# A helical minibinder against a DUF4439 protein

The target is a DUF4439 domain-containing protein from Actinomycetota, possibly just one domain of it.

Target sequence: MTTSPSPTVEIGLSEEVISKINMAVEGENAAVWAFGYLLSFIPDENKDYAFSVFNLHRDNRDRLRLILRDLGLTPPRPKEVYEVPIVVKDMVTAYELASLVENRLIGIYIQLYAIENKSERSETLQYALDGAIRILEFKQTPIALPGSIS

Starting binder, 72 residues: MKIKKLKKREKKIEELQEGINRELEEMSKKKLSKEEKYEFKESLKKALEEFAIETREDYEEFLKEEEEEEEE

Predicted starting complex, target first:
Amino acid sequence: MTTSPSPTVEIGLSEEVISKINMAVEGENAAVWAFGYLLSFIPDENKDYAFSVFNLHRDNRDRLRLILRDLGLTPPRPKEVYEVPIVVKDMVTAYELASLVENRLIGIYIQLYAIENKSERSETLQYALDGAIRILEFKQTPIALPGSIS
Amino acid sequence: MKIKKLKKREKKIEELQEGINRELEEMSKKKLSKEEKYEFKESLKKALEEFAIETREDYEEFLKEEEEEEEE
């Protein structure tokens, strides 16, 4: 038997939850890279929102990394280079990449949400909800531009 | 078995995300007011919360069935 009481914090996270948090860090690493990349294709007068999303993903990454480090684990490092599945050449294609990145992250957060305890689900739910709204923002912006017809 | 439960959960997640993607495509066809975006977010929240309840109930049912099978 142990000679001291357990910490006030409950037992650590399950192996499956830790696996999904690692996936989320990997996803946020990719998002930080992708947003840093796509920002150069957005005119300055239209950059504010995408820049705020870039910083949001940096914050989310850091928050998730802290969870792993608090458990004594090493968070996944970002890759030096990422494969981009579409050709980014202007604001429209930059927003297509942004939407794809957000959609992949939503999937990861839903997977994590499905296996978390109630106490952790609130934050994960918010990550997924906010991602969906960001996709709407990115998809609607190019439709509003003059001279675009589809 | 636990493997079968994981595959069922994965299928439910895929179906949920496919529904979200379809809704996002539909909602993106027009400009939404701040209120409409809030309403969409609340609707999505309810869908995710309902999903979490369903997955929890499935897990608890699995545990109950396992206990009944192992008791003499």

The binder lays two helices, joined by a loop, across a mostly helical site. Hydrophobic target residues, including I110, L125, L129, I133 and L136, form the middle, with charged E16, D130, E137 and K139 around them. Residues numbered above 100 always belong to the target.

All structures and binding effects here are computed, not measured. Each trial makes one or more swaps in the template, the best design so far, and is compared with it.

## The hydrophobic face of both helices

Trial 1 swaps F to M at position 40, F to L at 51 and A to S at 52, all in helix 2. F40 rests on target I133 and L136, F51 on I110 and A114, and A52 on Y113. Per the model, the set probably lowers affinity sharply. M40 keeps its partners and adds A132, and S52 hydrogen-bonds to R121, but L51 only grazes I110. The lost packing at 51 is a plausible cause, though it is not isolated.

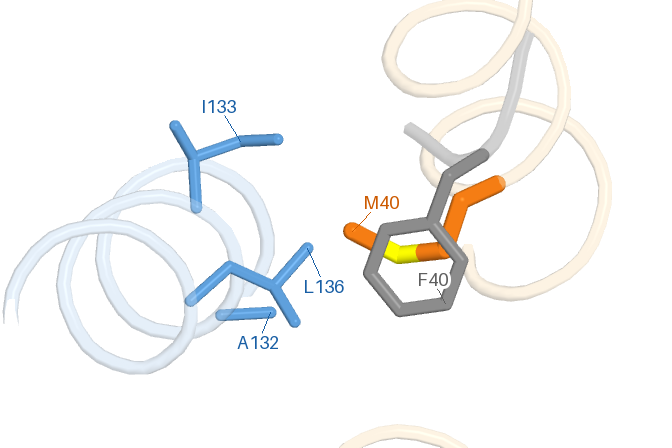
Position 40, F (old, gray) to M (new, orange), with target A132, I133 and L136 in blue. Here and below, any dashes link polar atoms that lie close in one sampled model; the discussion ignores those that don't recur across predictions.

Trial 2 swaps L to I at position 24 and Y to R at 59. L24, in helix 1, sits against target A132, I135 and L136; Y59, in helix 2, has no steady partner. Predicted binding improves, and this becomes the template. I24 extends the packing to K139, R59 reaches target L13 and I115, and binder L32 and F40 pick up L136 and A132. Either swap could be responsible.

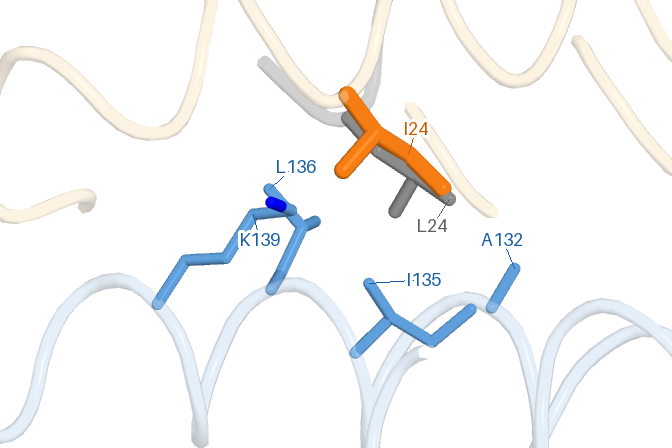
L to I at 24, with target A132, I135, L136 and K139.

Trial 3 swaps R to K at position 9, L to Y at 44 and R to F at 59. R9 forms a salt bridge with target E16 and lies on I115, L44 touches L129, and R59 meets target L13 and I115. Judged against the template, these confer much weaker predicted binding. Y44 adds A132, but K9 loses the bridge and F59 has no lasting contact. Losing both arginines may loosen this end of the interface.

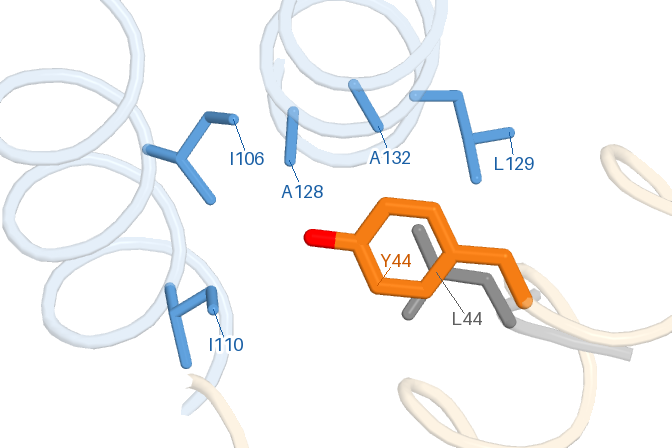
L to Y at 44, with target I106, I110, A128, L129 and A132.

Trial 4 swaps L to F at position 48 and F to E at 51. L48 nestles among target I110, Y113 and L125, while F51 covers I110 and A114. The pair likely makes a looser binder. F48 trades Y113 for A128 and L129, and E51 holds nothing. A carboxylate is presumably a poor replacement for a ring on this nonpolar surface.

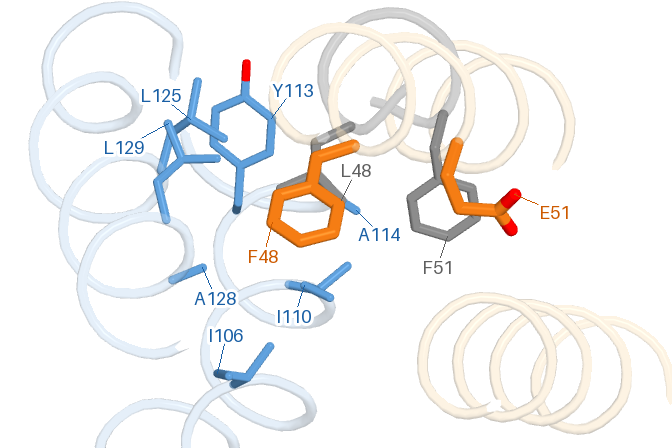
L to F at 48 and F to E at 51, amid target I110, Y113, A114, L125, A128 and L129.

## Position 24 and the patch around target L136

Trial 5 swaps E to K at position 14, Q to R at 17 and I to L at 24. Binder E14 has no partner, Q17 hydrogen-bonds to the backbone of target N103, and I24 spans A132, I135, L136 and K139. Computed affinity decreases steeply. K14 remains free, R17 bonds to N103 and touches G107, and L24 gives up K139, while binder L32 leaves L136. These small changes hardly explain so large a drop.

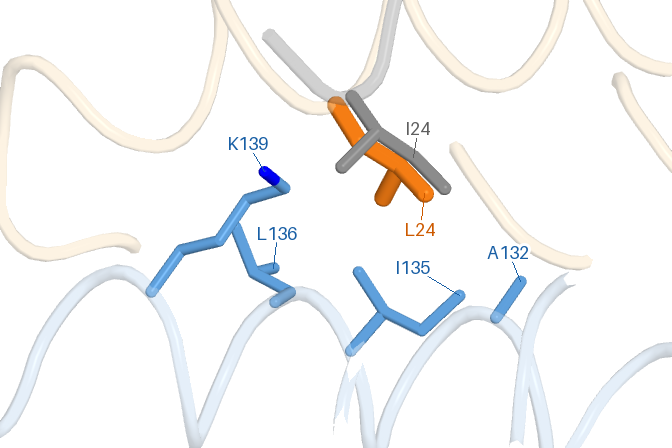
I to L at 24, with target A132, I135, L136 and K139.

Trial 6 swaps I to L at position 24 and R to F at 59, the residues lying on the L136 patch and on target L13 and I115, respectively. The model suggests that this lowers affinity. L24 again misses K139, and F59 finds no partner. The result roughly mirrors trial 2 and likewise cannot separate the two positions.

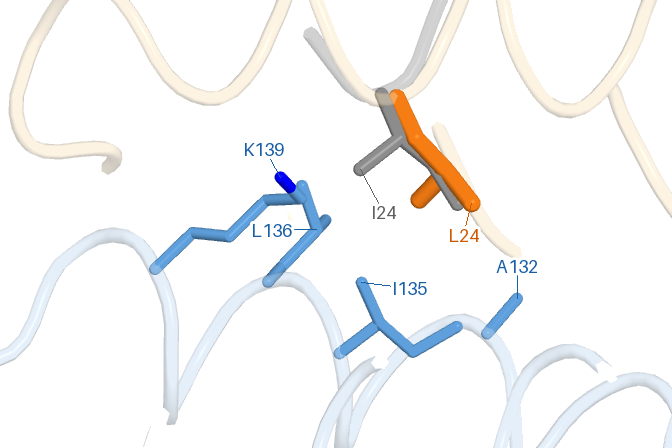
I to L at 24, beside target A132, I135, L136 and K139.

Trial 7 swaps I to G at position 24 and R to M at 59, altering the same two sets of contacts. Modelled binding worsens. G24 only brushes target L136 and K139, and M59 scarcely reaches I115, although binder I20 picks up I106 and A132. Glycine offers no side chain and tends to destabilize helices, so it may cost on both counts.

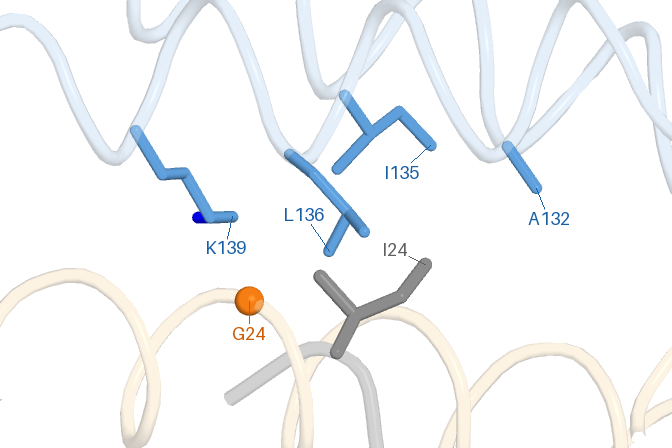
I to G at 24, with target A132, I135, L136 and K139.

## The pocket beside target I110 and L125, and its neighbors

Trial 8 swaps only L to W at position 48, where leucine touches target I110, Y113 and L125. The swap confers greatly diminished binding in the prediction. W48 keeps those partners and adds A128, but binder F40 comes off A132. The indole is probably too bulky to let helix 2 seat properly, despite the added contact.

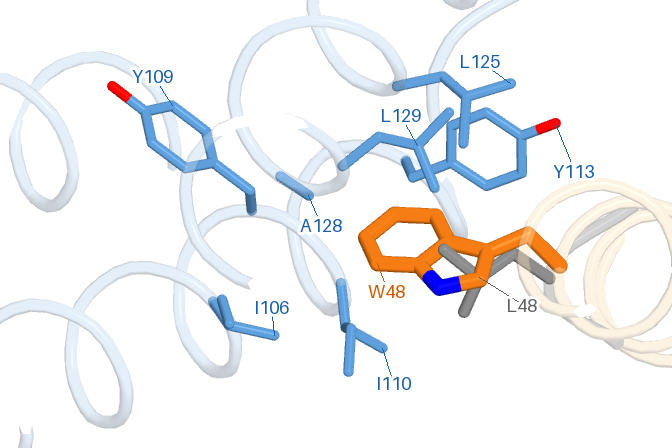
L to W at 48, with target I106, Y109, I110, Y113, L125, A128 and L129.

Trial 9 swaps I to A at position 24, L to Y at 48 and A to D at 52. These sit on the L136 patch, in the I110 pocket and against target Y113, respectively. Together they likely make a far looser binder. Y48 hydrogen-bonds to the A128 backbone and D52 pairs with R121, but A24 hardly touches its patch, the pose shifts, and binder K41 loses its bridge to D130. New polar bonds apparently cannot make up for the disturbed fit.

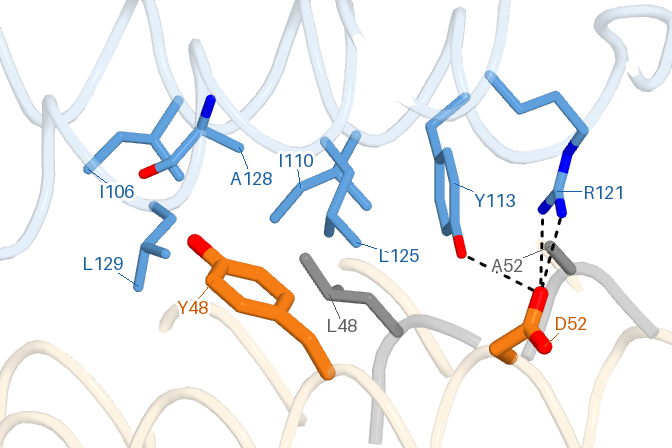
L to Y at 48 and A to D at 52, amid target I110, Y113, R121, L125 and A128.

Trial 10 swaps only F to L at position 40, where the ring lies on target A132 and I133. Predicted affinity decreases. L40 keeps just I133, which suggests that the ring's broader surface is useful here.

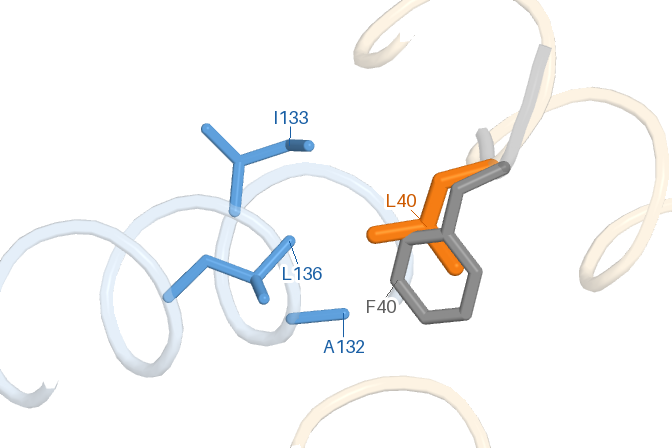
F to L at 40, with target A132, I133 and L136.

## The rim near target E16 and Q140

Trial 11 swaps L to H at position 6, I to V at 24 and L to Y at 63. L6 grazes target E16, I24 fills the L136 patch, and L63 has no partner. Per the model, the trio probably lowers affinity. H6 and Y63 change little, whereas V24 loses A132 and K139, and packing by binder L32, F40 and L44 thins. Valine may be a carbon too short.

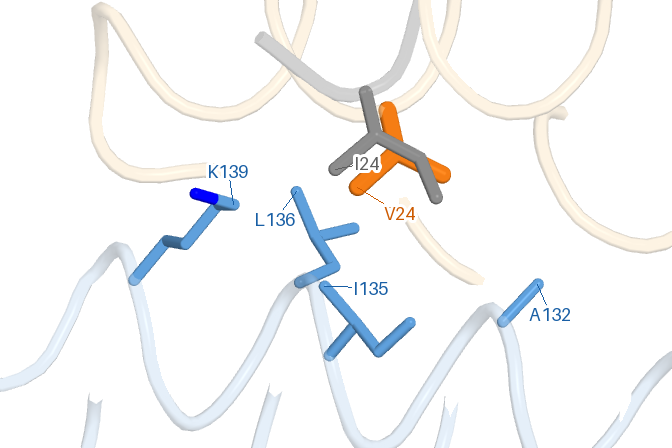
I to V at 24, with target A132, I135, L136 and K139.

Trial 12 swaps K to Y at position 5, L to H at 6 and K to P at 31. K5 is free, L6 grazes target E16, and K31, in the loop, brushes Q140. Computed binding improves, and all three swaps enter the template. Y5 now lightly touches target E16, H6 is free, and P31 still brushes Q140, while binder L48 loses Y113. The contacts do not explain the gain; proline might stiffen the loop.

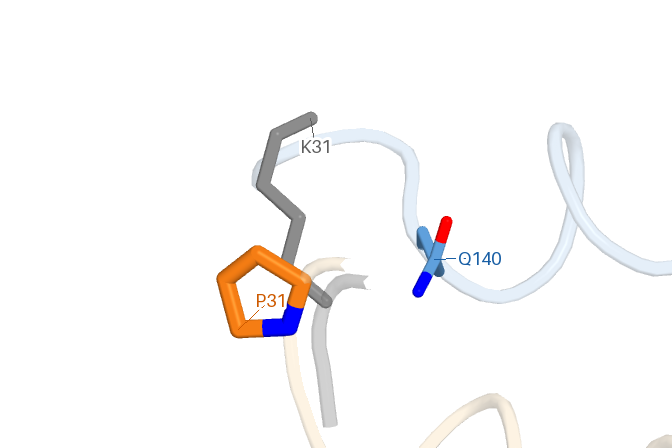
K to P at 31, with target Q140.

Trial 13 swaps Y to N at position 5, E to I at 49 and R to K at 56. Y5 grazes target E16, E49 skims Y113 and L125, and R56 hydrogen-bonds to the backbone of Y113 and A114. Against the template, these confer much poorer modelled binding. I49 stays marginal, N5 and K56 hold nothing, and binder R59 loses the salt bridge it has formed with target E16. Lysine probably cannot span backbone carbonyls as arginine's guanidinium does.

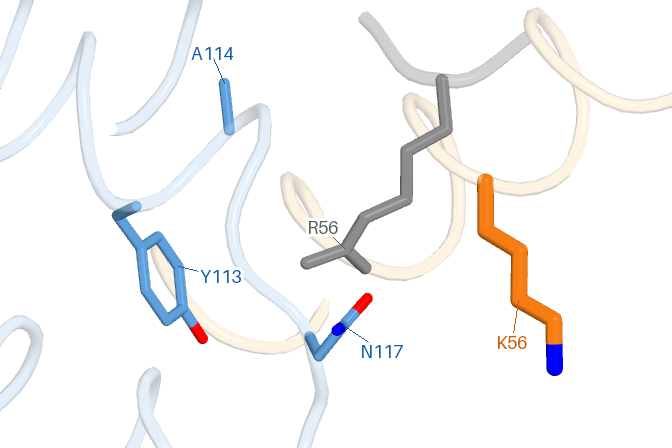
R to K at 56, with target Y113, A114 and N117.

Trial 14 swaps S to N at position 28 and A to P at 52. S28 leans on target K139, and A52 on Y113 and A114. The pair likely makes a much looser binder. N28 keeps K139, but P52 loses its partners, and binder K45, F51 and T55 each shed a contact. That spread is consistent with proline distorting helix 2.

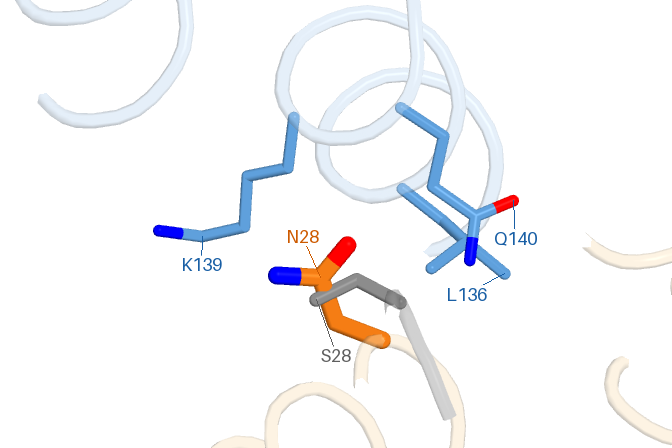
S to N at 28, with target L136, K139 and Q140.

Trial 15 swaps only R to H at position 59, where arginine pairs with target E16. Predicted affinity decreases. H59 makes no lasting contact, and binder R56 loses its backbone bonds. Histidine, shorter and mostly neutral, presumably cannot maintain the salt bridge.

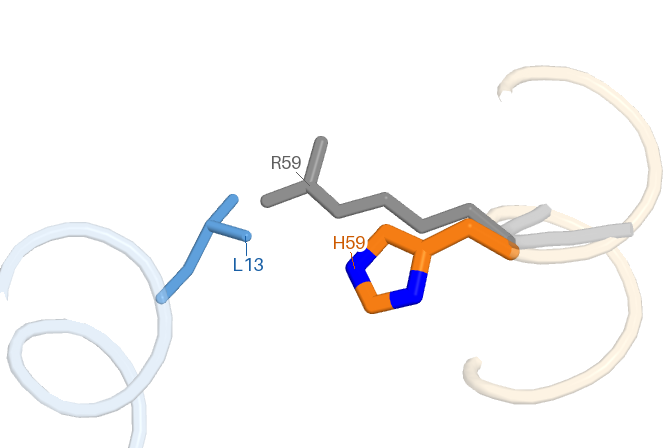
R to H at 59 near target L13, with the old binder overlaid on the new pose.

Trial 16 swaps L to S at position 32, K to Q at 45 and R to K at 59. L32 touches target L136, K45 lies along L125 and L129, and R59 bridges to target E16. The model indicates that affinity probably stays about the same, so the template stands. S32 hydrogen-bonds to Q140, Q45 packs as lysine did, and K59 keeps the bridge, although binder R56 loses its bonds. A long, positive side chain may be what matters at 59.

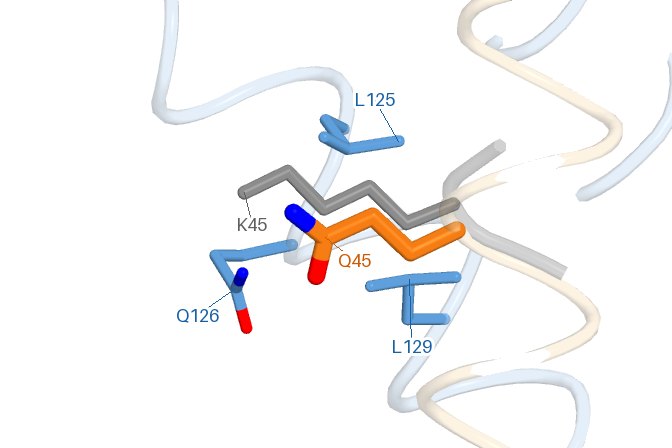
K to Q at 45, with target L125, Q126 and L129.

## Packing around target I110 and Y113

Trial 17 swaps only L to I at position 48, where leucine now touches target I110 and L125. Predicted binding improves, and I48 joins the template. It keeps both partners and reaches Y113, which binder E49 now packs against too. Since tryptophan also reached Y113, the likely advantage is doing so without added bulk.

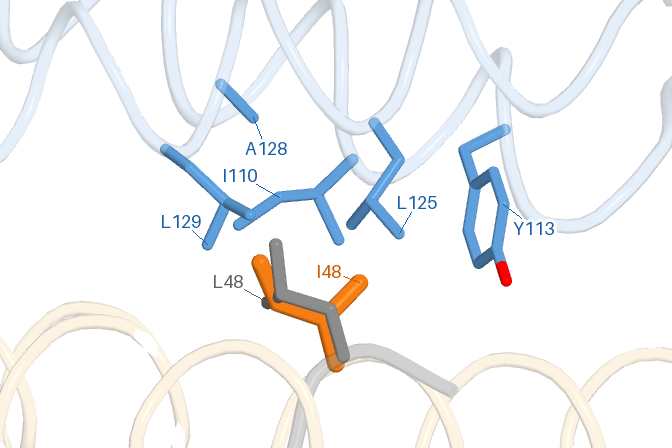
L to I at 48, with target I110, Y113, L125, A128 and L129.

Trial 18 swaps I to V at position 13, L to S at 32 and F to L at 40. Binder I13 lies on target I110 and Q111, L32 on L136, and F40 on A132 and I133. The set confers no clear change in modelled binding and is not kept. V13 loses I110 and L40 loses A132, while S32 bonds to Q140, binder Q17 to N103, and binder K37 packs on L136. These gains may offset the cost that L40 showed alone.

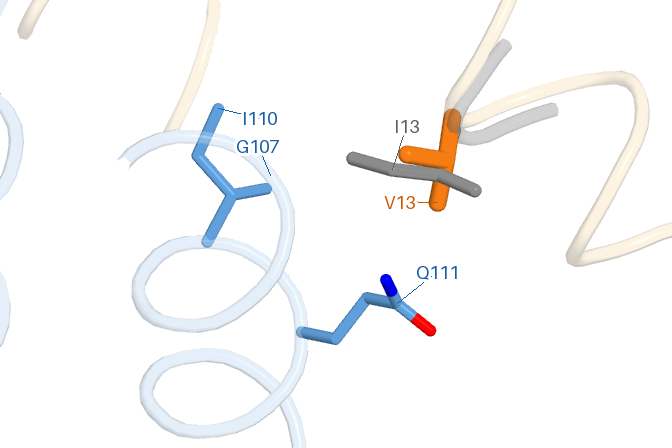
I to V at 13, with target G107, I110 and Q111.

Trial 19 swaps E to D at position 25, K to N at 37 and A to L at 52. E25 pairs with target K139, K37 with E137, and A52 sits on Y113 and A114. These likely make a far looser binder. D25 keeps its bridge, N37 loses E137, and L52 trades A114 for R121. The missing charge pair, crowding at 52, or both could be responsible.

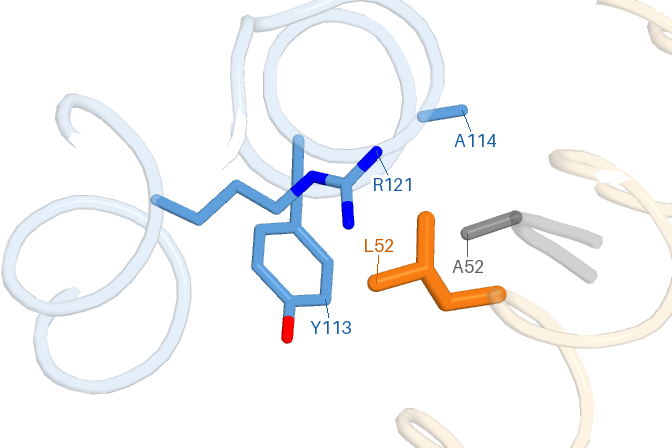
A to L at 52, with target Y113, A114 and R121.

## The complex as a whole

The best design comes from trial 17 and carries Y5, H6, I24, P31, I48 and R59. It is predicted to bind far better than the start, with a confidently modelled interface.

Final sequence: MKIKYHKKREKKIEELQEGINREIEEMSKKPLSKEEKYEFKESLKKAIEEFAIETREDREEFLKEEEEEEEE

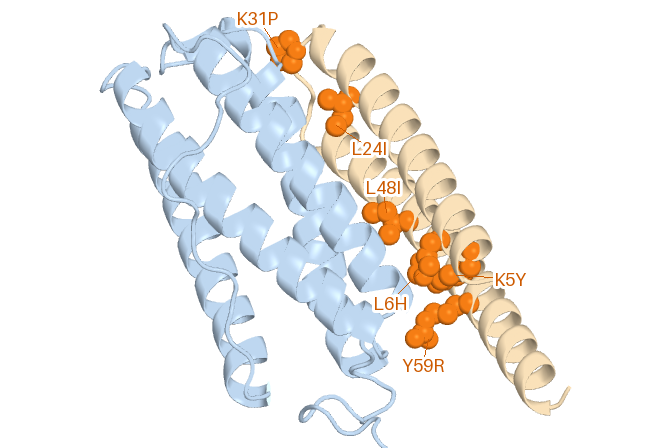
The final complex, target pale blue and binder pale orange, with changed side chains as orange spheres.

The predictions favor a close-fitting hydrophobic core: isoleucine at 48 against target I110, Y113 and L125, isoleucine at 24 on the L136 patch, and phenylalanine at 40 and 51. Alanine at 52 suits the surface of Y113 and A114. The evidence is firmest at 48 and 40, which were changed alone.

At the rim, they favor a long positive residue at 59 for target E16 and arginine at 56 for the Y113 and A114 backbone. The final model also has binder Y5 hydrogen-bonded to target E16, and salt bridges from binder E25, K37 and K41 to K139, E137 and D130. Positions 32 and 45 appear more tolerant.

The things to avoid, by these predictions, are aromatic bulk at 48, a shortened side chain at 24, charge at 51, proline within helix 2 and a neutral residue at 59, though several of these were only tried alongside other swaps.